A Minibinder for a Bacterial Rod Shape-Determining Protein

What does a binder meet on this surface? The target is the bacterial rod shape-determining protein, and the patch covered here is a mix of helices and loops. One loop is rich in proline and arginine, so it offers greasy, flat faces beside positive charge. Around it lie acidic residues and a tyrosine. The reported gains, losses and ties are all computed estimates, not measurements.

Target sequence: MPKVKVSQQDKALRIGIDLGTSRSAIAASNGKRKWVQSLVGWPKDFVARKMLGDRVLFGDEVKEHRLSLDVVRPLAHGVIKSGTEKDEESVAELIGHLISLVEPRPRQKIFAAVGVPAEALKVNKQAIREAISDYAEKLIVVSEPFAVAYGMGALDNAMIIDMGAGTTDFCIMHGTMPSVDDQRSLTTAGDYIDEQLLGLLTERYPDADFNMNIIRAFKEEHGFVGDSLTQVEVEARVEGRPVIHDITSEMRRACESILPAIAETAMDMIARFDPEYQDQVRNNIILAGGCSQIAGIDSYLMEALSEMGPCNISVVDNPLYAGAQGGLALAKDMPYEYWMDM
Starting minibinder, 94 residues: SETLRELFEEFKELIEKLLEDFDKAYRRFILNRLRNIARSAKNLPPEKAAEKKAKLFEKVREAREEYDGDDDESDEEFLEEVIEAAEEIFEEDE

Predicted complex (target, then binder):
């Protein structure tokens, strides 16, 4: 009997990368998946290099050595800022680091699908392609919400709202690859919530020691929208002593602050969609990203969108890996000849 | 420890030289593993450091004799053998 021949593209490591504004993830065809915080750090001076080595640090290691590092958060506002070489370098370094975490074999070719915020896809596509070009034999750059849609099989008459840290990204699906007009990006997202919450708490509790790291943790643990009977109480220090603070009203107001712009954008995108299919899209809205986990957010958005007619909103099970696994699924499915055009 | 620092500089130079002909993804993967070994060994006392150094270079010598071809397969097998040996040697007392 003849042996089954495995082509060289079938031996390639297929990877999906999600370059998120707060967390980035990779999923690979060898079954490995990893994530890191989207933080890249360089030692500040010769003393720092003596302590840490002449190297680039990532994720938790950056947090451990924050005072010794020049820290960059790649794509913090959904794009690579022009005029700073460090921001472009940080994207390339983060990609290389993610790839190193999934145990590539020597001389193994890499076929990669890279998910980015929709605005970065529009204005930074070539820079992102260049950042991965030393690693990947074949690559495609897509939006994060498209990657999520692909991984879920939501390829037709669906809308994905990927609510991340630095951006909220939209993709509306009509059975083909989405165009520029099918995708949008907003900066009202998790970081905006954190900024609003810090402002409200500083105003109400001026003697308490709040900082942005604490605020992010409170939001991740206690975030909610809408009417809730549950009180949110948190500890913060006042003159060095722990004090319990009721932040229920401030948390609700901060979390709700992003939703008017998100609802307006979703309604506008649906209204521009083919009229015959608008009802189908409205009944197939999918929330992704870390902010999709905010308690009550699906119900709140359903009510806000109800003026267009009934809607159905679902939330992805694992927002941390949804984009990376969707990118991996795309990288596995694409025929070899299709890669040659990307 | 001075002995440990000298060891990892020697080992790193050997590995980097071999990695010059390898792709960037694999090189980053191997160097990241080497960095993790150095971190786990950071606080070894000098006696243990000398013992582990001797064990490592014995494994390197054995691997060099076993995988002595001048081709990609021999270099790959050598690298995997010595890196795995280093990981095992420096995790024994952790």
């Amino acid at each position: 009997m003849p042996k089954v021949k495995v082509s060289q593209q079938d031996k390639a490591l297929r990877i999906g990368i999600d370059l998120g504004t707060s967390r980035s993830a990779i999923a690979a065809s060898n079954g490995k998946r990893k994530w890191v915080q989207s933080l890249v750090g360089w030692p500040k001076d010769f003393v720092a290099r003596k302590m840490l080595g002449d190297r680039v640090l990532f994720g938790d290691e950056v947090k451990e050595h924050r005072l010794s590092l020049d820290v960059v958060r790649p794509l913090a506002h959904g794009v690579i800022k022009s005029g700073t070489e460090k921001d472009e370098e940080s994207v390339a370094e983060l990609i290389g680091h993610l790839i190193s975490l999934v145990e590539p074999r020597p001389r193994q070719k890499i076929f990669a699908a890279v998910g980015v915020p929709a605005e970065a896809l529009k204005v930074n596509k070539q820079a992102i392609r260049e950042a991965i070009s030393d690693y990947a034999e074949k690559l495609i750059v897509v939006s994060e919400p498209f990657a999520v849609a692909y991984g879920m099989g939501a390829l037709d008459n669906a809308m994905i709202i990927d609510m991340g840290a630095g951006t909220t990204d939209f993709c509306i699906m009509h059975g083909t690859m989405p165009s520029v007009d099918d995708q949008r990006s907003l900066t009202t997202a998790g970081d905006y919530i954190d900024e609003q919450l810090l402002g409200l708490l500083t105003e109400r509790y001026p003697d308490a020691d709040f900082n942005m790291n604490i605020i992010r943790a409170f939001k991740e643990e206690h975030g909610f929208v809408g009417d809730s009977l549950t009180q949110v109480e948190v500890e913060a220090r006042v003159e060095g002593r722990p004090v319990i603070h009721d932040i229920t009203s401030e948390m609700r107001r901060a979390c709700e602050s992003i939703l008017p712009a998100i609802a307006e954008t979703a309604m506008d995108m649906i209204a521009r969609f083919d009229p015959e299919y608008q009802d189908q899209v409205r009944n197939n809205i999918i929330l992704a990203g870390g902010c999709s986990q905010i308690a009550g957010i699906d119900s709140y958005l359903m009510e806000a969108l109800s003026e267009m007619g009934p809607c159905n909103i679902s939330v992805v099970d694992n927002p941390l890996y949804a984009g990376a696994q969707g990118g991996l699924a795309l990288a596995k499915d694409m025929p070899y000849e299709y890669w040659m055009d990307m | 420890s001075e002995t440990l620092r000298e060891l990892f500089e020697e080992f790193k130079e050997l590995i980097e030289k071999l990695l010059e002909d390898f792709d960037k993804a694999y090189r980053r993967f191997i160097l990241n593993r080497l960095r993790n070994i150095a971190r786990s060994a950071k606080n070894l006392p000098p006696e243990k450091a000398a013992e582990k150094k001797a064990k490592l270079f014995e494994k390197v010598r054995e691997a060099r004799e076993e995988y002595d071809g001048d081709d990609d397969e021999s270099d790959e097998e050598f690298l995997e053998e010595v890196i795995e040996a280093a990981e095992e040697i420096f995790e024994e007392d952790e």

The proline-arginine loop is target Pro104 to Arg107. The binder reaches it with Phe22, Asp23, Tyr26 and Phe29, on or just before its second helix, and with Asp72 and Glu76 on its fourth. Nearby, binder Lys24 pairs with target Asp134, and binder Arg28 with target Glu93. This design is the first baseline.

Suppose someone swapped in phenylalanine 29 to lysine and glutamate 76 to isoleucine. Would that be an upgrade for binding? No, a large downgrade is predicted, and the baseline stays. Phe29 rests on target Ser100, Glu103 and Pro104, while Glu76 forms a salt bridge with Arg105. The variant yields no trustworthy pose, so its new contacts can't be read. Perhaps losing an aromatic ring and a negative charge together costs too much.

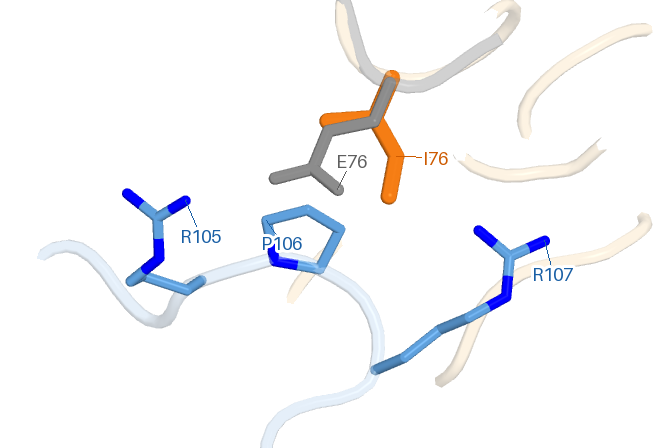
Glutamate 76 to isoleucine on the binder, near target Arg105, Pro106 and Arg107, with the old side chain gray, the new one orange and the target's residues blue. In every panel, a dashed line is a polar contact in that particular model; the text goes by what most predictions agree on, which may be fewer bonds.

Is the variant with aspartate 21 to proline and phenylalanine 22 to isoleucine worth synthesizing if the goal is tighter binding? No, it is predicted to bind far worse than the baseline, which remains. Both residues sit in the loop before helix 2. Asp21 has only a marginal contact with target Arg107, but Phe22 lies against Pro106 and Arg107. The model finds no reliable placement for the variant; isoleucine's lack of a flat ring may contribute.

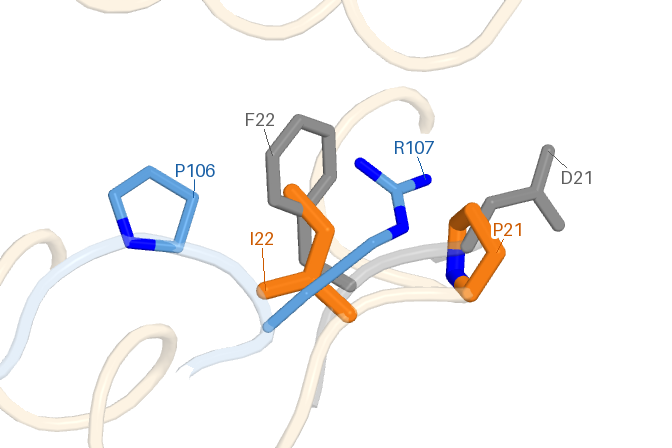
Phenylalanine 22 to isoleucine and aspartate 21 to proline on the binder, near target Pro106 and Arg107.

Tyrosine 26 to phenylalanine: keep or toss, binding-wise? Toss; predicted binding worsens greatly, and the baseline holds. Tyr26, on helix 2, packs against target Arg105 and Pro106. Phenylalanine keeps the ring and loses only the hydroxyl, yet the interface is no longer modelled with confidence. The contacts don't explain so large a drop.

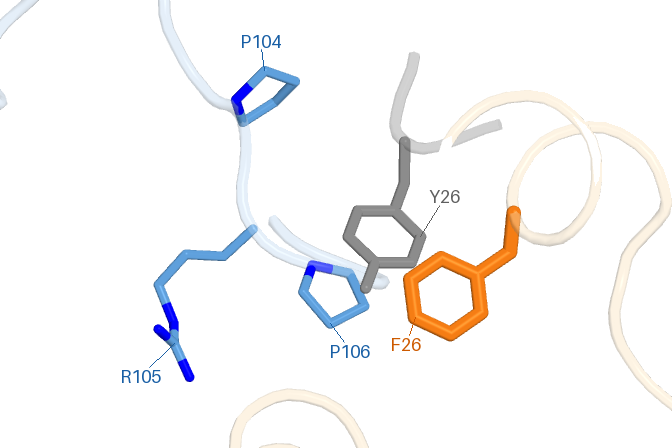
Tyrosine 26 to phenylalanine on the binder, near target Pro104, Arg105 and Pro106.

Does combining aspartate 23 to proline with phenylalanine 29 to leucine disrupt the binder's association with the target? Yes, severely, by prediction, so the baseline is unchanged. Asp23's side chain hydrogen-bonds to the backbone of target Arg107, and Phe29 covers Ser100, Glu103 and Pro104. No dependable pose replaces these contacts. One likely factor is that proline's side chain has no polar group to renew that hydrogen bond.

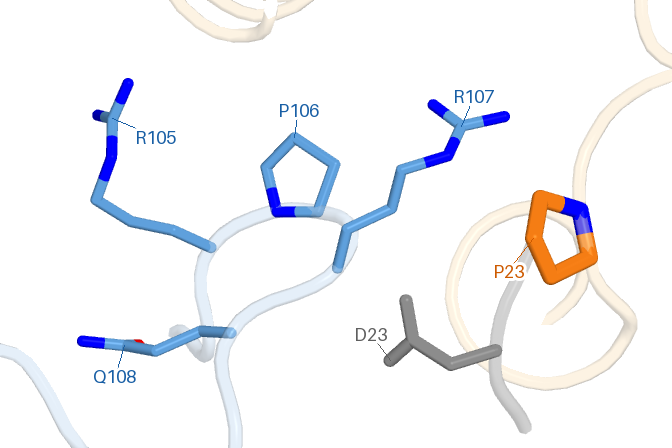
Aspartate 23 to proline on the binder, near target Arg105, Pro106, Arg107 and Gln108.

Is binding impaired by leucine 14 to phenylalanine with aspartate 23 to serine? Not at all; it is predicted to improve, and this variant becomes the baseline. Residue 14, on helix 1, has no steady target contact before or after. Ser23 bonds to target Pro106 through both backbone and side chain, where Asp23 had reached Arg107. The pose also shifts: Lys24 leaves Asp134 for Glu137 and the backbone of Ser133. Serine's small polar side chain may suit this tight spot, but the two mutations can't be credited separately.

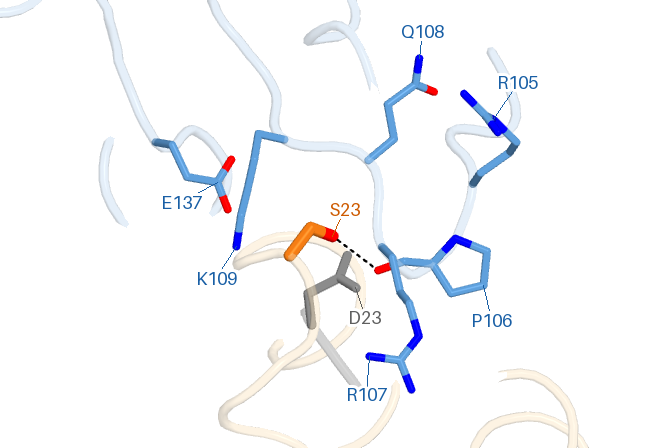
Aspartate 23 to serine on the binder, near target Arg105, Pro106, Arg107, Gln108, Lys109 and Glu137.

Suppose someone swapped in arginine 39 to lysine and glutamate 76 to isoleucine. Would that be an upgrade? No, more of a wash in the predictions, and the baseline stays. On helix 2, Arg39 pairs with target Asp54; Lys39 pairs with Glu61 instead. Ile76 still touches Pro106 but gives up the salt bridge Glu76 makes with Arg107. Lys24 returns to Asp134 as the pose moves, which perhaps offsets that lost charge pair.

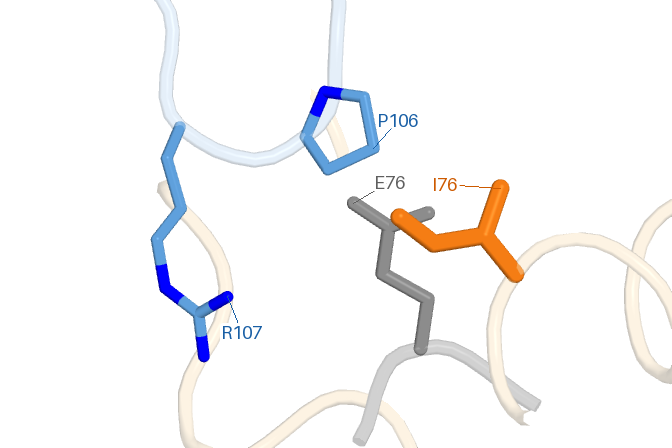
Glutamate 76 to isoleucine on the binder, near target Pro106 and Arg107.

Is the alanine 25 to glycine variant worth synthesizing? No, it is predicted to bind far worse, and the baseline survives. Ala25, on helix 2, lies against target Tyr135. Glycine removes its only side-chain carbon, and the model loses confidence in the whole pose. The missing bit of greasy surface may matter, though it seems small for so large an effect.

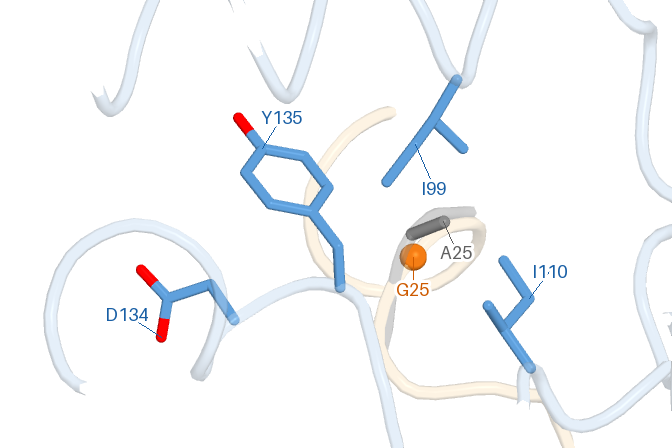
Alanine 25 to glycine on the binder, near target Ile99, Ile110, Asp134 and Tyr135.

Leucine 18 to glutamate with tyrosine 26 to phenylalanine: keep or toss? Keep; predicted binding improves, and this is the new baseline. Residue 18, on helix 1, has no steady target contact either way. Phe26 now packs against Pro104 and Arg105 as well as Pro106, a fitting place for a greasy ring. Asp21 gains a salt bridge with Arg107, while Asp72 and Glu76 lose theirs. The same mutation at 26 failed alone in the starting design, so its value seems to depend on its surroundings.

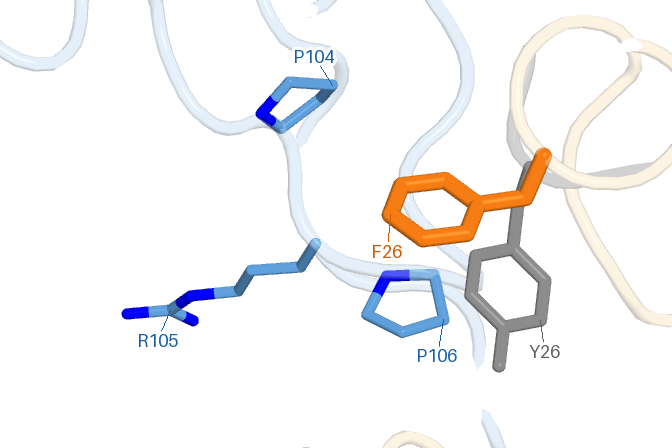
Tyrosine 26 to phenylalanine on the binder, near target Pro104, Arg105 and Pro106.

Does arginine 39 to glutamate disrupt the binder's association with the target? No, association is predicted to be promoted, and the variant becomes the baseline. That may surprise you: Arg39 pairs with target Asp54, and Glu39 touches nothing steadily. But the pose shifts, with Lys24 back on Asp134, Arg28 pairing with Glu93 and Ala25 against Pro104. These contacts may compensate, though nothing at position 39 itself explains the gain.

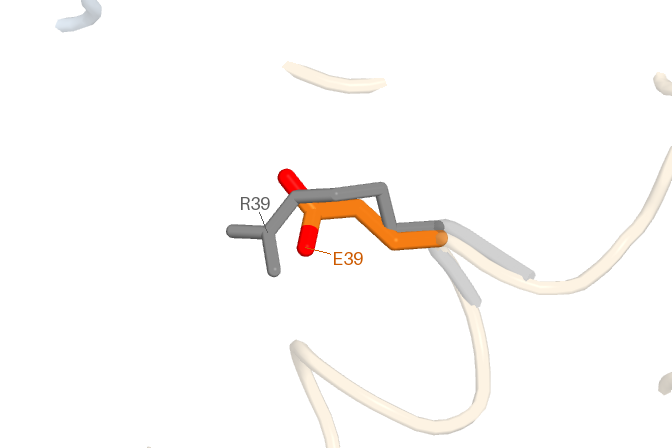
Arginine 39 to glutamate on the binder, with no target residue close enough to be drawn.

Is binding impaired by alanine 25 to tyrosine? Yes, it is predicted to be worse, and the baseline stays. Tyr25 touches far more than Ala25 did, including target Gly96, Ile99, Ser100, Ile110 and Tyr135. Yet Lys24 loses Asp134 and Arg28 loses Glu93. The likely reason is size: the bulky ring fits only by displacing its neighbors.

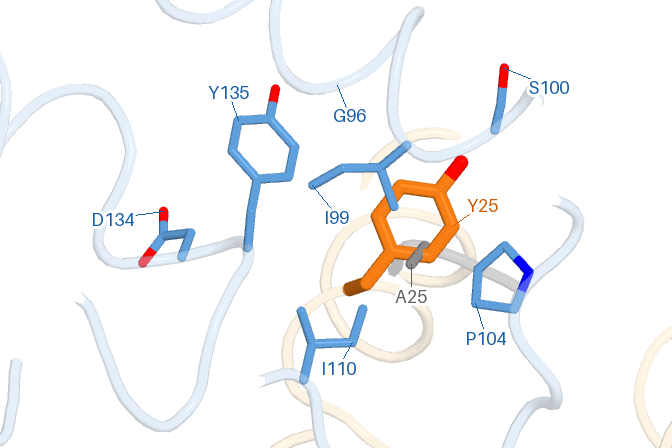
Alanine 25 to tyrosine on the binder, near target Gly96, Ile99, Ser100, Pro104, Ile110, Asp134 and Tyr135.

Suppose someone swapped in serine 23 to aspartate and lysine 24 to phenylalanine. Would that be an upgrade? No, a large predicted downgrade, and the baseline stands. Ser23 hydrogen-bonds to Pro106, and Lys24 pairs with Asp134 while lying against Tyr135. The variant has no credible pose. Phenylalanine can't replace lysine's positive charge beside Asp134, which may be part of the trouble.

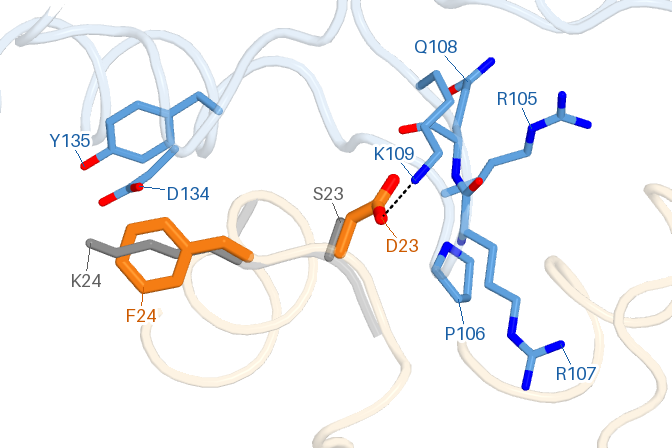
Serine 23 to aspartate and lysine 24 to phenylalanine on the binder, near target Arg105, Pro106, Arg107, Gln108, Lys109, Asp134 and Tyr135.

Is the variant with aspartate 21 to threonine and arginine 28 to glutamate worth synthesizing? No, it is predicted to bind far worse, so the baseline remains. Thr21 loses the salt bridge with target Arg107. Glu28 keeps its hydrogen bond to Tyr135 but loses the salt bridge with Glu93 and the packing on Gly96 and Ser100. Negative charge near Glu93 is probably unwelcome.

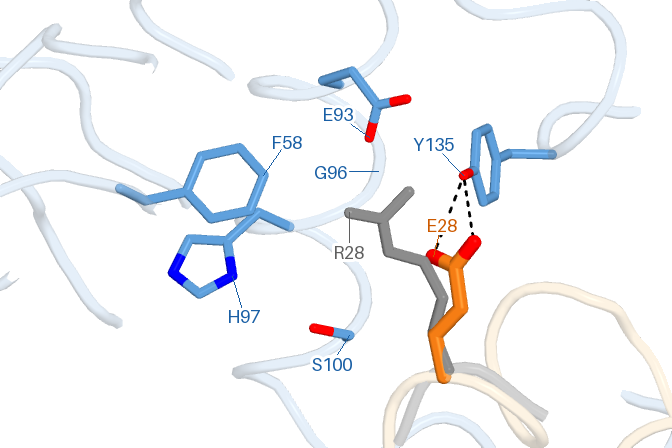
Arginine 28 to glutamate on the binder, near target Phe58, Glu93, Gly96, His97, Ser100 and Tyr135.

Arginine 28 to tyrosine with aspartate 71 to asparagine: keep or toss? Toss; predicted binding worsens greatly, and the baseline holds. Residue 71, in a loop, has no steady target contact either way. Tyr28 still packs on Tyr135, but the salt bridge with Glu93 is gone, and Lys24 leaves Asp134. An uncharged ring probably can't do arginine's job here.

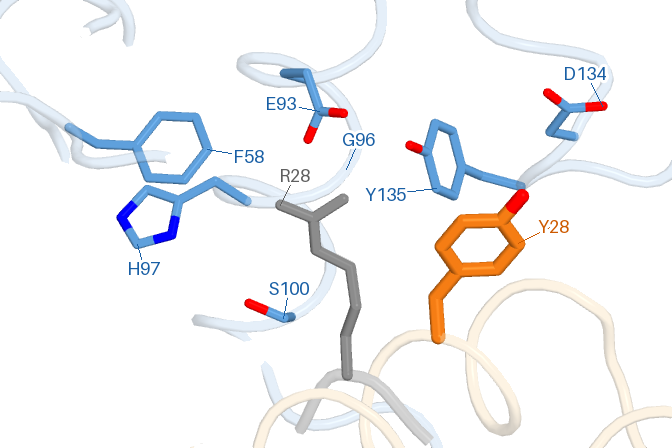
Arginine 28 to tyrosine on the binder, near target Phe58, Glu93, Gly96, His97, Ser100, Asp134 and Tyr135.

Does alanine 25 to phenylalanine disrupt association? Yes, the prediction is worse binding, and the baseline stays. Phe25 spreads over the same target residues that Tyr25 reached. Lys24 again loses Asp134, and Arg28 trades Glu93 for Asp134. Without tyrosine's hydroxyl the result is still a loss, which again points to size.

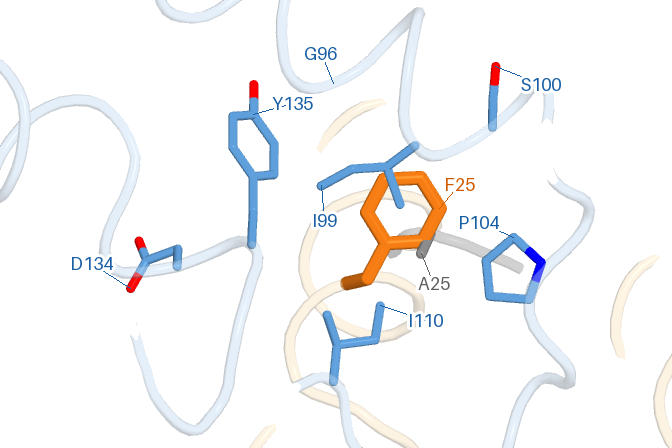
Alanine 25 to phenylalanine on the binder, near target Gly96, Ile99, Ser100, Pro104, Ile110, Asp134 and Tyr135.

Is binding impaired by alanine 25 to valine with phenylalanine 26 to tryptophan? Yes, greatly, by prediction, and the baseline is kept. Val25 reaches Ile99, Ile110 and Tyr135 but leaves Pro104. Trp26 still packs on Arg105 and Pro106 and even adds hydrogen bonding. Meanwhile Lys24 loses its salt bridge with Asp134, and Arg28 swaps Glu93 for Asp134. Added bulk may again be disturbing these charged neighbors, though the two mutations can't be separated.

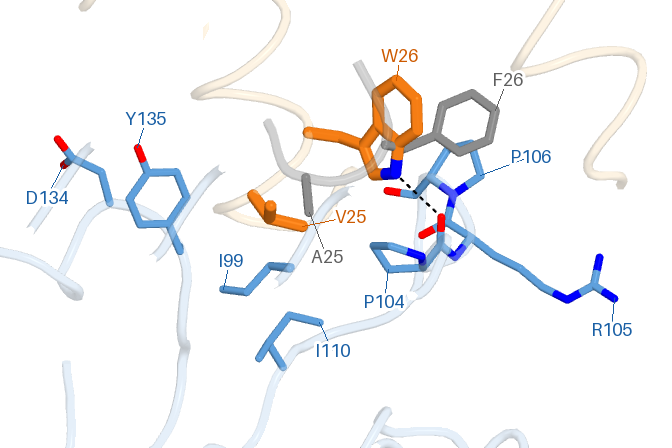
Alanine 25 to valine and phenylalanine 26 to tryptophan on the binder, near target Ile99, Pro104, Arg105, Pro106, Ile110, Asp134 and Tyr135.

So the best design is the one carrying phenylalanine 14, glutamate 18, serine 23, phenylalanine 26 and glutamate 39. It is predicted to be far better than the start.

Final design: SETLRELFEEFKEFIEKELEDFSKAFRRFILNRLRNIAESAKNLPPEKAAEKKAKLFEKVREAREEYDGDDDESDEEFLEEVIEAAEEIFEEDE

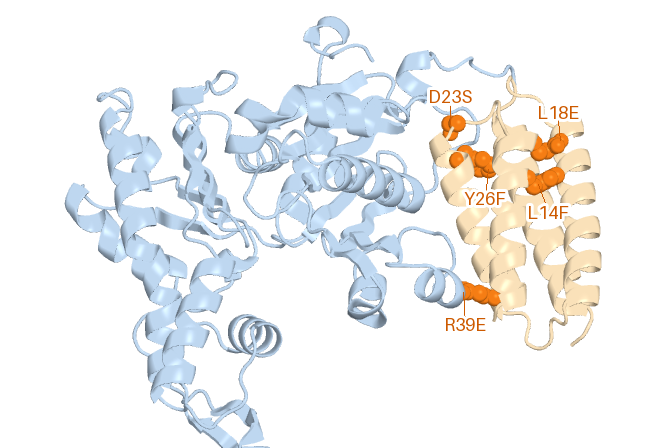
The whole final complex, with the target pale blue, the binder pale orange and the side chains that differ from the start as orange spheres.

What, then, does this target want from a binder? The predictions favor greasy aromatic rings against the proline-arginine loop: phenylalanine at 22, 26 and 29. At 26 the benefit depends on context, and at 22 and 29 the evidence comes only from paired mutations. They favor positive charge facing the target's acids, with Lys24 near Asp134 and Arg28 near Glu93, though the replacements there were also paired. Position 25 wants to stay alanine: glycine, tyrosine and phenylalanine each lose alone, and valine loses in company. Serine at 23 looks good, and Asp21 is best left alone, both with the same doubt about pairing. Glutamate at 39 helps by itself, for reasons the contacts don't show. Avoid bulk at 25 and negative charge at 28, and don't assume that more contacts mean better predicted binding.